Interviewer: The target is protein TonB, from bacteria; the chain shown may be one domain of it.
Target sequence: MKLNQPSRVLPRRFENTAPARPISSTASATSKPAVSVPTGPRALSRNQPQYPARAQALRIEGRVKVKFDVTSAGRVENVQILSAQPANMFEREVKNAMRKWRYEAGKPGSGLVVNIIFRLNGTAQIE
The binder is a minibinder, and this is the starting design.
Starting binder sequence: QSIVERYIAYIFMTAGVARMFALFDRAEREMVRRDPSLRPEFREKREILYREFPDERREYRRQ

This is the structural model for those sequences.
């Protein structure tokens, strides 16, 4: 007396076959790196620095290059201003914003660098 | 962006906040001598600088 084995059933035919489309990506996205394996922690939330009122009143643009670490909890630490142009104008707002940044947990990183660009359109651009 | 605004940005990019008032005053004297129509804009920007950089204004006035 032999029990009939259940036949193999193909996996369900779902599904989410398409990788997530980079929908929020604007005109300049390079699609390949956004889909492939990231080399460091992924940002979950990066609020933009506020434009300093005095810089806005004088119509001064600028940029800040900053080095930082990401903890295993996804928090930013050890923020270091590598350069600022102009000096002593935008650094405080950059540091204030970065305290609120969140990265994915479980992928700590050190020595990460971003450029933050302040333009008169009223928004800071991170990269 | 006016020529006055471009020169203010140049001062900040090259000399920073510490020497801004001295360089601004020099620029005003030189540029207004050549083009007196710039005087109202220099006056307006001076009021902004006085409001936004009070500590630096105080240090500059002591010199």
């Amino acid at each position: 007396m032999k029990l009939n084995q259940p036949s193999r059933v193909l996996p369900r035919r779902f599904e989410n076959t398409a990788p997530a489309r980079p929908i929020s990506s604007t005109a300049s996205a390079t699609s390949k790196p956004a889909v492939s394996v990231p080399t460091g922690p992924r940002a979950l939330s990066r609020n933009q620095p506020q434009y300093p009122a005095r810089a806005q009143a004088l119509r001064i643009e600028g940029r800040v290059k900053v080095k930082f670490d990401v903890t295993s909890a996804g928090r930013v630490e050890n923020v270091q201003i590598l350069s600022a142009q102009p000096a002593n104008m935008f650094e405080r707002e950059v540091k204030n914003a970065m305290r609120k940044w969140r990265y994915e947990a479980g992928k700590p990183g050190s020595g990460l660098v971003v450029n933050i660009i302040f333009r008169l359109n009223g928004t800071a651009q991170i990269e | 962006q006016s020529i006055v605004e471009r020169y203010i940005a140049y001062i900040f990019m090259t000399a920073g906040v510490a020497r801004m008032f001295a360089l601004f005053d020099r620029a005003e004297r030189e540029m207004v001598r050549r083009d007196p129509s710039l005087r109202p804009e220099f006056r307006e920007k001076r009021e902004i600088l006085y409001r936004e950089f009070p500590d630096e204004r105080r240090e500059y006035r002591r010199q």

Designer: Every structure and every change in binding discussed here is computed by a structure prediction model; none of it is measured in a lab.

Interviewer: I'd welcome your opinion on whether M13N plus L49M pushes the affinity of the binder up or down. Met13, on the binder's first helix, rests against the target's Gln85 and Pro86. Leu49, on its third helix, sits on the target's Leu58.

Designer: Neither direction, in the prediction, so the starting design stays the incumbent. Met49 still covers the target's Leu58, while Asn13 has only slight contact with Gln85 and Pro86. Asn is shorter and more polar than Met, which may explain the thinner contact, yet the predicted binding hardly changes.

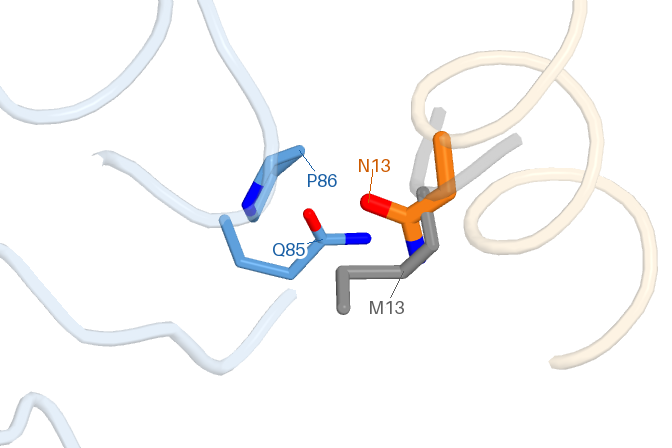
M13N beside the target's Gln85 and Pro86, with the old side chain in gray, the new one in orange and the target's residues in blue. Dashes in these pictures mark polar contacts in a single prediction; only those that persist from model to model count as bonds in the text.

Interviewer: Tell me what E5I with E52Q does to affinity for the target. Glu5, on the first helix, forms a salt bridge with the target's Arg59, and Glu52, on the third, lies against the target's Arg54.

Designer: It lowers it, by a large predicted margin, and the incumbent stays. The model doesn't settle on a reliable placement for this variant, so its new contacts can't be read. A plausible reason is charge: both mutations remove a negative side chain that faces a target arginine. Which one matters more can't be told from the pair.

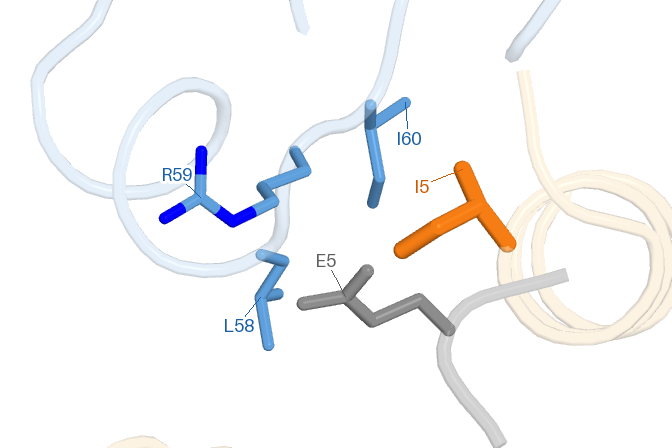
E5I near the target's Leu58, Arg59 and Ile60.

Interviewer: Describe how the I48W, F53D variant binds compared with the incumbent. Ile48, on the third helix, touches the target's Ala57 and Leu58. Phe53, in the loop just after that helix, covers the target's Arg54 and Leu58.

Designer: It is predicted to bind far more weakly, and the incumbent is unchanged. Again there is no trustworthy pose to inspect. F53D swaps a greasy ring for a small charged group beside Leu58, and I48W puts a much bulkier side chain on the helix; either could plausibly hurt.

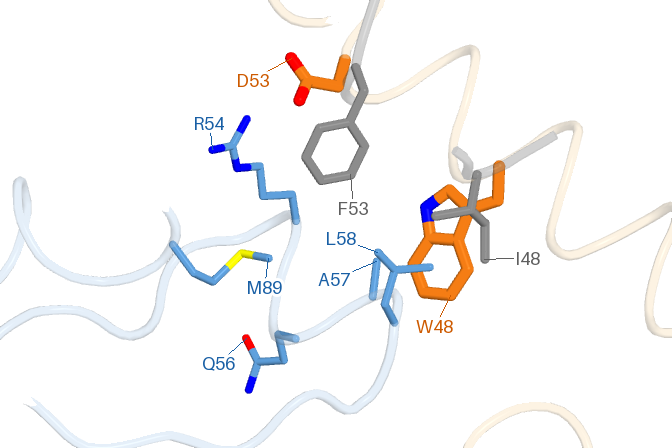
I48W and F53D, laid onto the earlier design's pose, near the target's Arg54, Gln56, Ala57, Leu58 and Met89.

Interviewer: Say we engineer E5K and V17L into the binder. Glu5 holds that salt bridge to the target's Arg59, and Val17, in a loop, only grazes the target's Ala87 and Asn88. Gain, loss, or no real change in binding?

Designer: Loss, and a large one by prediction. The incumbent carries on. The variant's position on the target is too uncertain to list contacts. The likely culprit is E5K, since lysine and Arg59 are both positive and should repel, though V17L isn't tested apart from it.

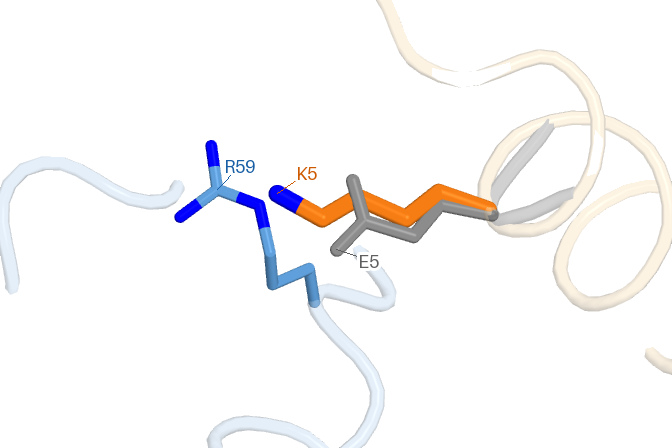
E5K, laid onto the earlier design's pose, facing the target's Arg59.

Interviewer: Does the M13F, I48Y variant lose affinity for the target? Met13 touches the target's Gln85 and Pro86, and Ile48 touches its Ala57 and Leu58.

Designer: Yes, much of it is lost in the prediction, so the incumbent holds. No dependable pose comes with the variant. Both mutations bring in larger aromatic rings, and one or both may be too big for the space available.

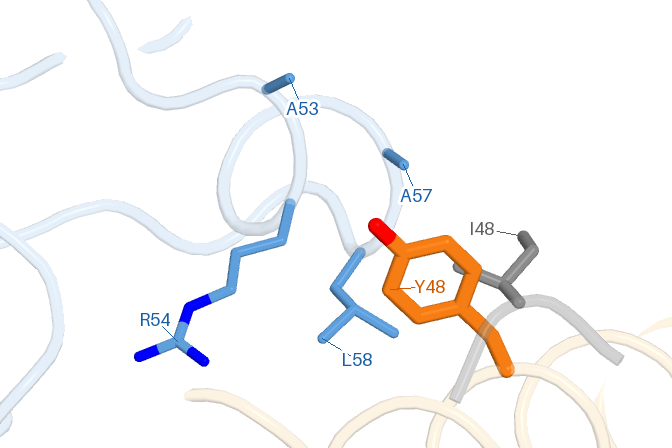
I48Y near the target's Ala53, Arg54, Ala57 and Leu58.

Interviewer: Would the L49V, F53Y variant be preferred over the incumbent for engaging the target? Leu49 sits on the target's Leu58, and Phe53 covers both Arg54 and Leu58 of the target.

Designer: No, the incumbent is predicted to bind better, by a plain margin. The variant's contacts can't be read with confidence. Valine is smaller than leucine, and tyrosine adds a polar hydroxyl to the phenylalanine ring, so either mutation might weaken the greasy contact with Leu58.

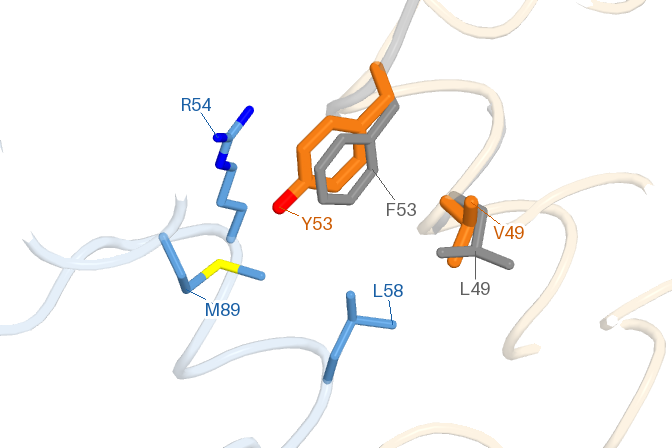
F53Y and L49V, laid onto the earlier design's pose, near the target's Arg54, Leu58 and Met89.

Interviewer: Now L49M by itself. I'd welcome your opinion on whether it pushes affinity up or down, given that Leu49 rests on the target's Leu58.

Designer: Neither, as far as the prediction shows, and the incumbent remains the starting design. Met49 keeps the contact with Leu58. That makes sense for two nonpolar side chains of similar size.

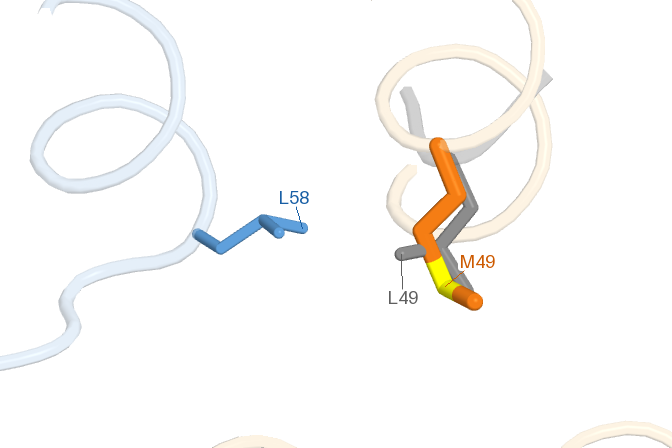
L49M against the target's Leu58.

Interviewer: Tell me what F53W does to affinity. Phe53, in the loop after the third helix, lies over the target's Arg54 and Leu58.

Designer: It raises it, by a plain predicted margin, and the F53W design becomes the incumbent. Trp53 keeps Arg54 and Leu58 and also reaches the target's Met89. The larger aromatic surface probably accounts for the gain, and with a single mutation there is nothing else to credit.

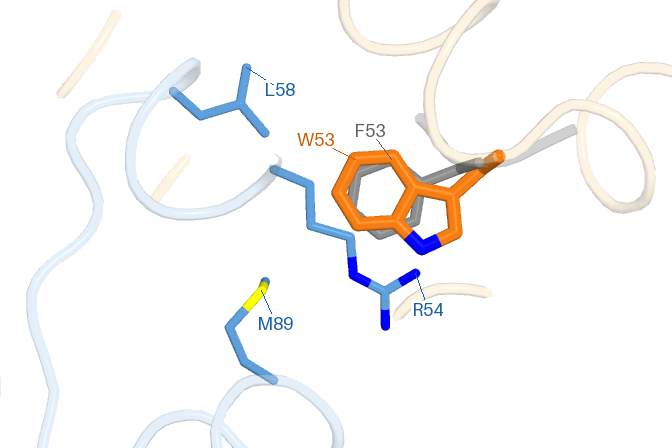
F53W with the target's Arg54, Leu58 and Met89.

Interviewer: Describe how the Q1I, I48L variant binds compared with this new incumbent. Gln1, in the loop at the start of the binder, hydrogen-bonds through its side chain to the backbone of the target's Arg59. Ile48 touches the target's Ala57 and Leu58.

Designer: Far more weakly, by prediction, so the incumbent stays. Leu48 keeps both of Ile48's contacts. Ile1 loses the hydrogen bond, which its side chain can't make, and touches the target's Leu120 instead. That points towards Q1I, but the two mutations aren't separated.

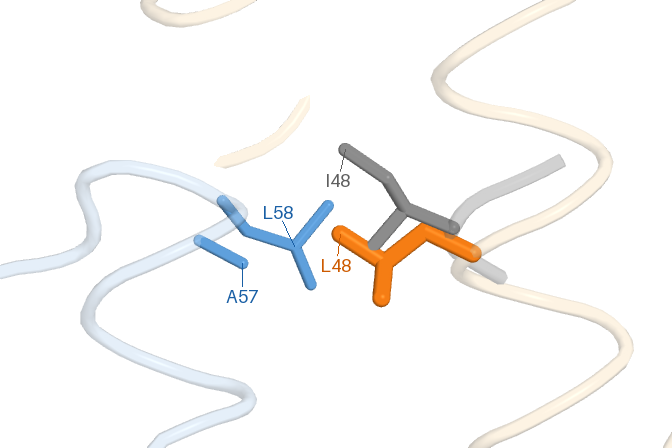
I48L near the target's Ala57 and Leu58.

Interviewer: Say we engineer E5T and L49R. Glu5 has its salt bridge to the target's Arg59, and Leu49 its contact with the target's Leu58. Gain, loss, or no real change?

Designer: Loss, a large one in the prediction, and the incumbent is kept. The model gives no reliable pose. E5T removes a negative charge opposite Arg59, while L49R puts a positive charge where a greasy side chain meets Leu58. Either is a reasonable suspect.

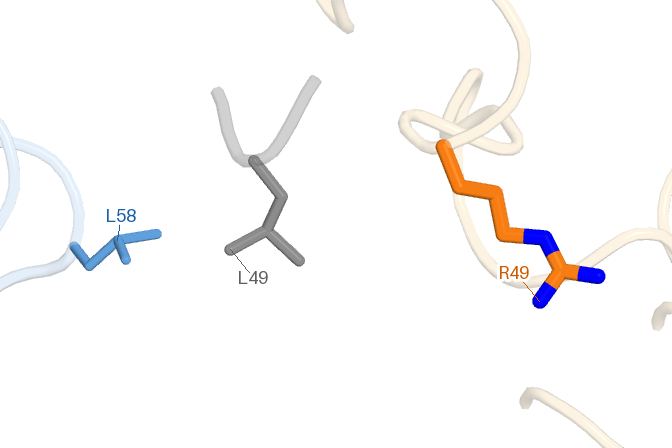
L49R, laid onto the earlier design's pose, by the target's Leu58.

Interviewer: Does the Y10K, W53F variant lose affinity for the target? Tyr10, on the first helix, has no steady contact with the target. Trp53 touches the target's Arg54, Leu58 and Met89.

Designer: Yes, it is predicted to lose a clear amount, so the incumbent stands. Lys10 makes no steady contact either, and Phe53 still touches all three of Trp53's partners. The contact list therefore doesn't explain the drop; the smaller ring at position 53 may simply cover less.

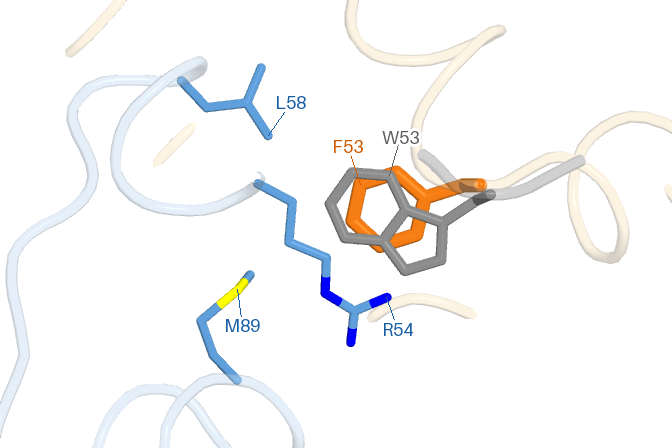
W53F with the target's Arg54, Leu58 and Met89.

Interviewer: Would the R51N, E52D variant be preferred over the incumbent? Both positions are on the third helix: Arg51 brushes the target's Ala57, and Glu52 lies against the target's Arg54.

Designer: No, the incumbent is predicted to bind far better. Yet Asp52 stays on Arg54 and adds a hydrogen bond to it from its own backbone. The binder's Lys45 also gains contact with the target's Leu58 and a hydrogen bond to the backbone of Ala57. Asn51 loses the light touch on Ala57. Those contacts don't account for so large a loss.

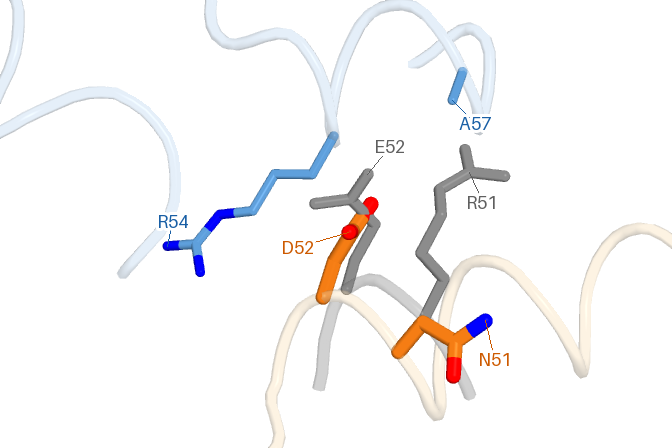
E52D and R51N near the target's Arg54 and Ala57.

Interviewer: Next, A9M with I48W. Ala9, on the first helix, just grazes the target's Ile60, and Ile48 touches the target's Ala57 and Leu58. Does that push affinity up or down?

Designer: Down, and steeply, in the prediction. The incumbent is unchanged, and the variant has no pose worth interpreting. Both mutations swap in a larger side chain, so crowding is a fair guess, but not one that can be pinned to either position.

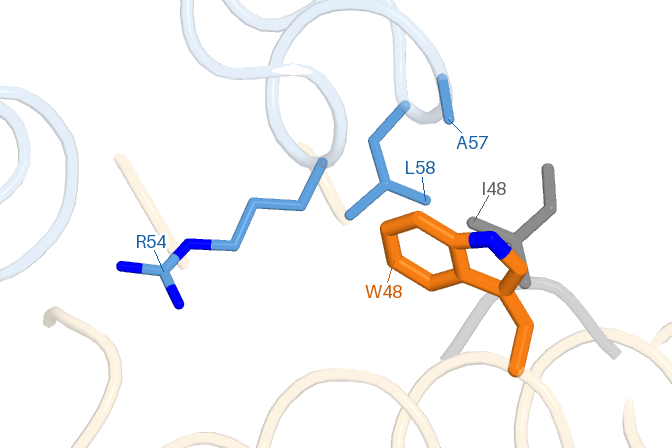
I48W near the target's Arg54, Ala57 and Leu58.

Interviewer: Tell me what E47R with W53F does to affinity. Glu47, on the third helix, has no steady contact with the target, while Trp53 touches its Arg54, Leu58 and Met89.

Designer: It lowers it by a plain predicted margin, and the incumbent remains. Arg47 still meets nothing steadily. Phe53 holds on to Arg54 and Leu58 but no longer reaches Met89, which fits its smaller ring. E47R could contribute too.

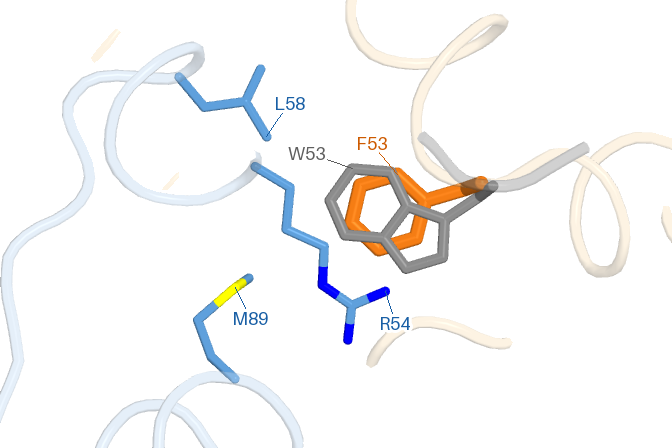
W53F with the target's Arg54, Leu58 and Met89.

Interviewer: Describe how the E5D, M13N variant binds compared with the incumbent. Glu5 forms the salt bridge with the target's Arg59, and Met13 touches the target's Gln85 and Pro86.

Designer: It is predicted to bind more tightly, by a plain margin, and it becomes the incumbent. Asp5 keeps the salt bridge, as its negative charge would suggest, and Asn13 keeps contact with both Gln85 and Pro86. The polar Asn may suit Gln85, but the credit belongs to the pair.

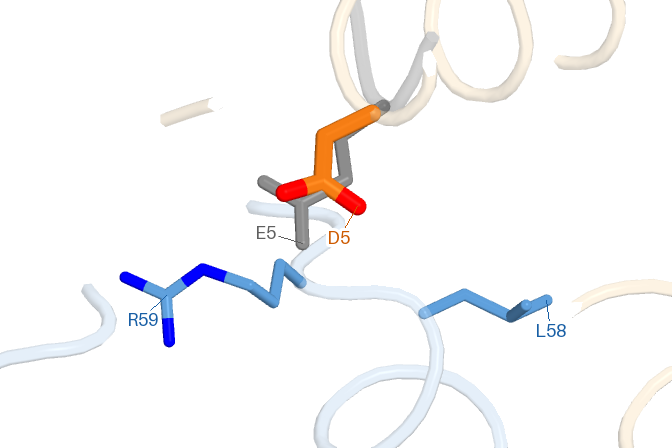
E5D with the target's Leu58 and Arg59.

Interviewer: Say we engineer N13W into that design. Asn13 touches the target's Gln85 and Pro86. Gain, loss, or no real change?

Designer: Loss, and a large one by prediction, so the incumbent stays. On paper Trp13 does more: it keeps both neighbours, its side chain hydrogen-bonds to the backbone of the target's Glu61, and its own backbone hydrogen-bonds to Gln85. The contacts don't explain the result. Perhaps so big a side chain costs more in fit than it returns.

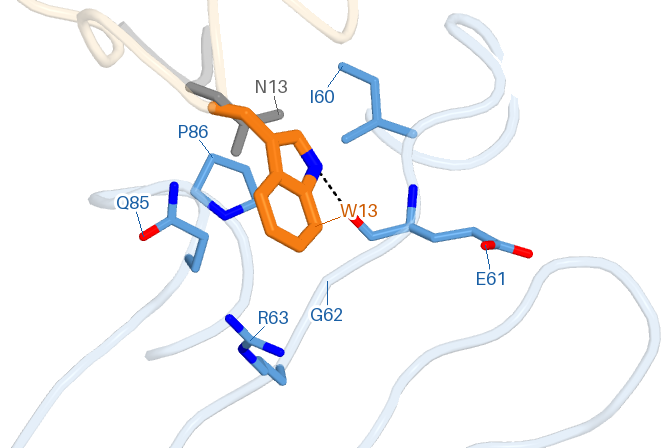
N13W near the target's Ile60, Glu61, Gly62, Arg63, Gln85 and Pro86.

Interviewer: Does the D5N, I8V variant lose affinity? Asp5 has the salt bridge with the target's Arg59, and Ile8, also on the first helix, sits on the target's Leu58.

Designer: Yes, heavily, in the prediction, and the incumbent holds. No confident placement is available. Asn is close to Asp in size but has no charge, so losing the salt bridge is the likelier cause, although I8V also trims a greasy contact.

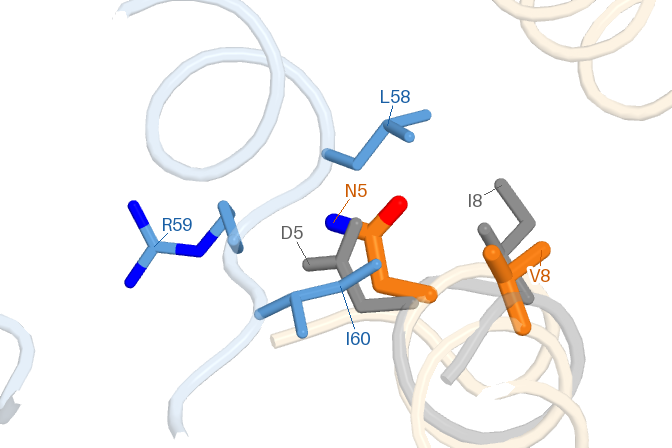
D5N and I8V near the target's Leu58, Arg59 and Ile60.

Interviewer: Would the L49M, E52D variant be preferred over the incumbent? Leu49 sits on the target's Leu58, and Glu52 lies against its Arg54.

Designer: Yes, it is predicted to bind better, by a plain margin, and it takes over as the incumbent. Met49 and Asp52 keep their predecessors' contacts, with Asp52 still negative beside Arg54. Asn13 also gains a hydrogen bond from its backbone to the target's Gln85. L49M alone makes no real difference in the starting design, which hints at E52D, but it isn't tested alone here.

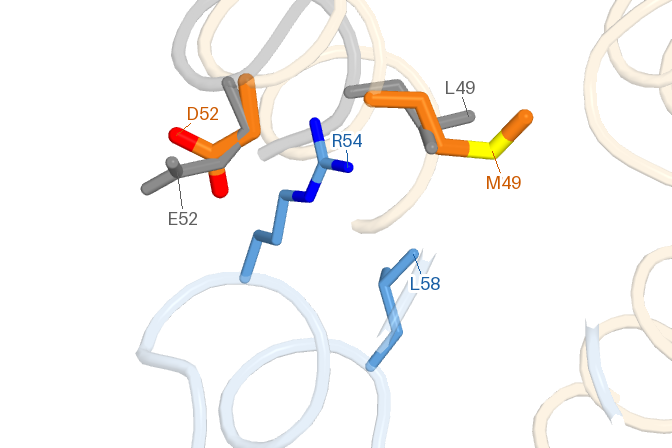
E52D and L49M with the target's Arg54 and Leu58.

Interviewer: And W53F alone, in this incumbent? Trp53 touches the target's Arg54, Leu58 and Met89. Does it push affinity up or down?

Designer: Down, by a large predicted margin, so the incumbent keeps its place. Phe53 still touches all three residues, and the binder's Val17 gains contact with the target's Asn88. But Asn13 loses its hydrogen bond to Gln85 and its contacts with Gln85 and Pro86. The smaller ring may hold the binder less firmly, with the effect felt at position 13.

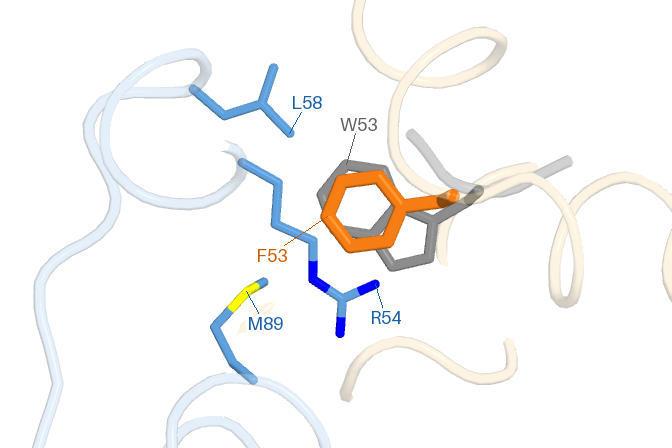
W53F with the target's Arg54, Leu58 and Met89.

Interviewer: Which design stands as the overall best, then?

Designer: The one carrying E5D, M13N, L49M, E52D and F53W. It is predicted to bind far better than the starting design.
Final binder sequence: QSIVDRYIAYIFNTAGVARMFALFDRAEREMVRRDPSLRPEFREKREIMYRDWPDERREYRRQ

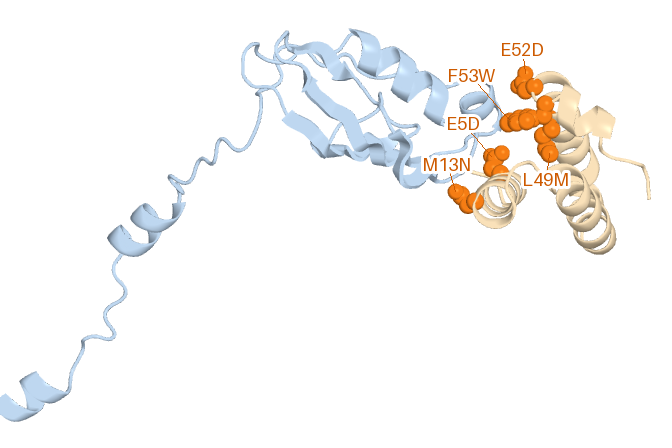
The whole final complex, with the target in pale blue, the binder in pale orange and the side chains that differ from the start as orange spheres.

Interviewer: So what does this target want from a binder?

Designer: The predictions favor a greasy centre flanked by negative charge. The centre is the target's Leu58, which meets the binder's Ile8, Phe12, Ile48, Met49 and Trp53. Phe12 also reaches the target's Ile60, Pro86 and Met89, though no variant tests it.

Position 53 has the clearest lesson: a large aromatic, with Trp ahead of Phe. That swap helps alone in one direction and hurts alone in the other. Tyr and Asp there appear only in losing pairs.

Position 5 wants a negative charge facing the target's Arg59. Glu and Asp both keep the salt bridge, while Ile, Lys, Thr and Asn all sit in variants that lose badly, each alongside another mutation. Position 52, facing Arg54, also seems to favor an acid, less certainly: Asp is in one winning pair and one losing pair, and Gln in a losing one.

At 49, a mid-sized greasy side chain works. Leu and Met are interchangeable in the one direct test, and Val and Arg occur only in losing pairs. At 48, keep Ile: Trp, Tyr and Leu all come with losses, though never alone, and Leu keeps the same contacts.

At 13, by the target's Gln85 and Pro86, a modest polar Asn serves well in the best design, and Trp alone is costly. So avoid oversized side chains there, avoid losing the negative charge at 5, and don't judge a variant by its number of contacts: Trp13 gains some and is still predicted to bind far worse.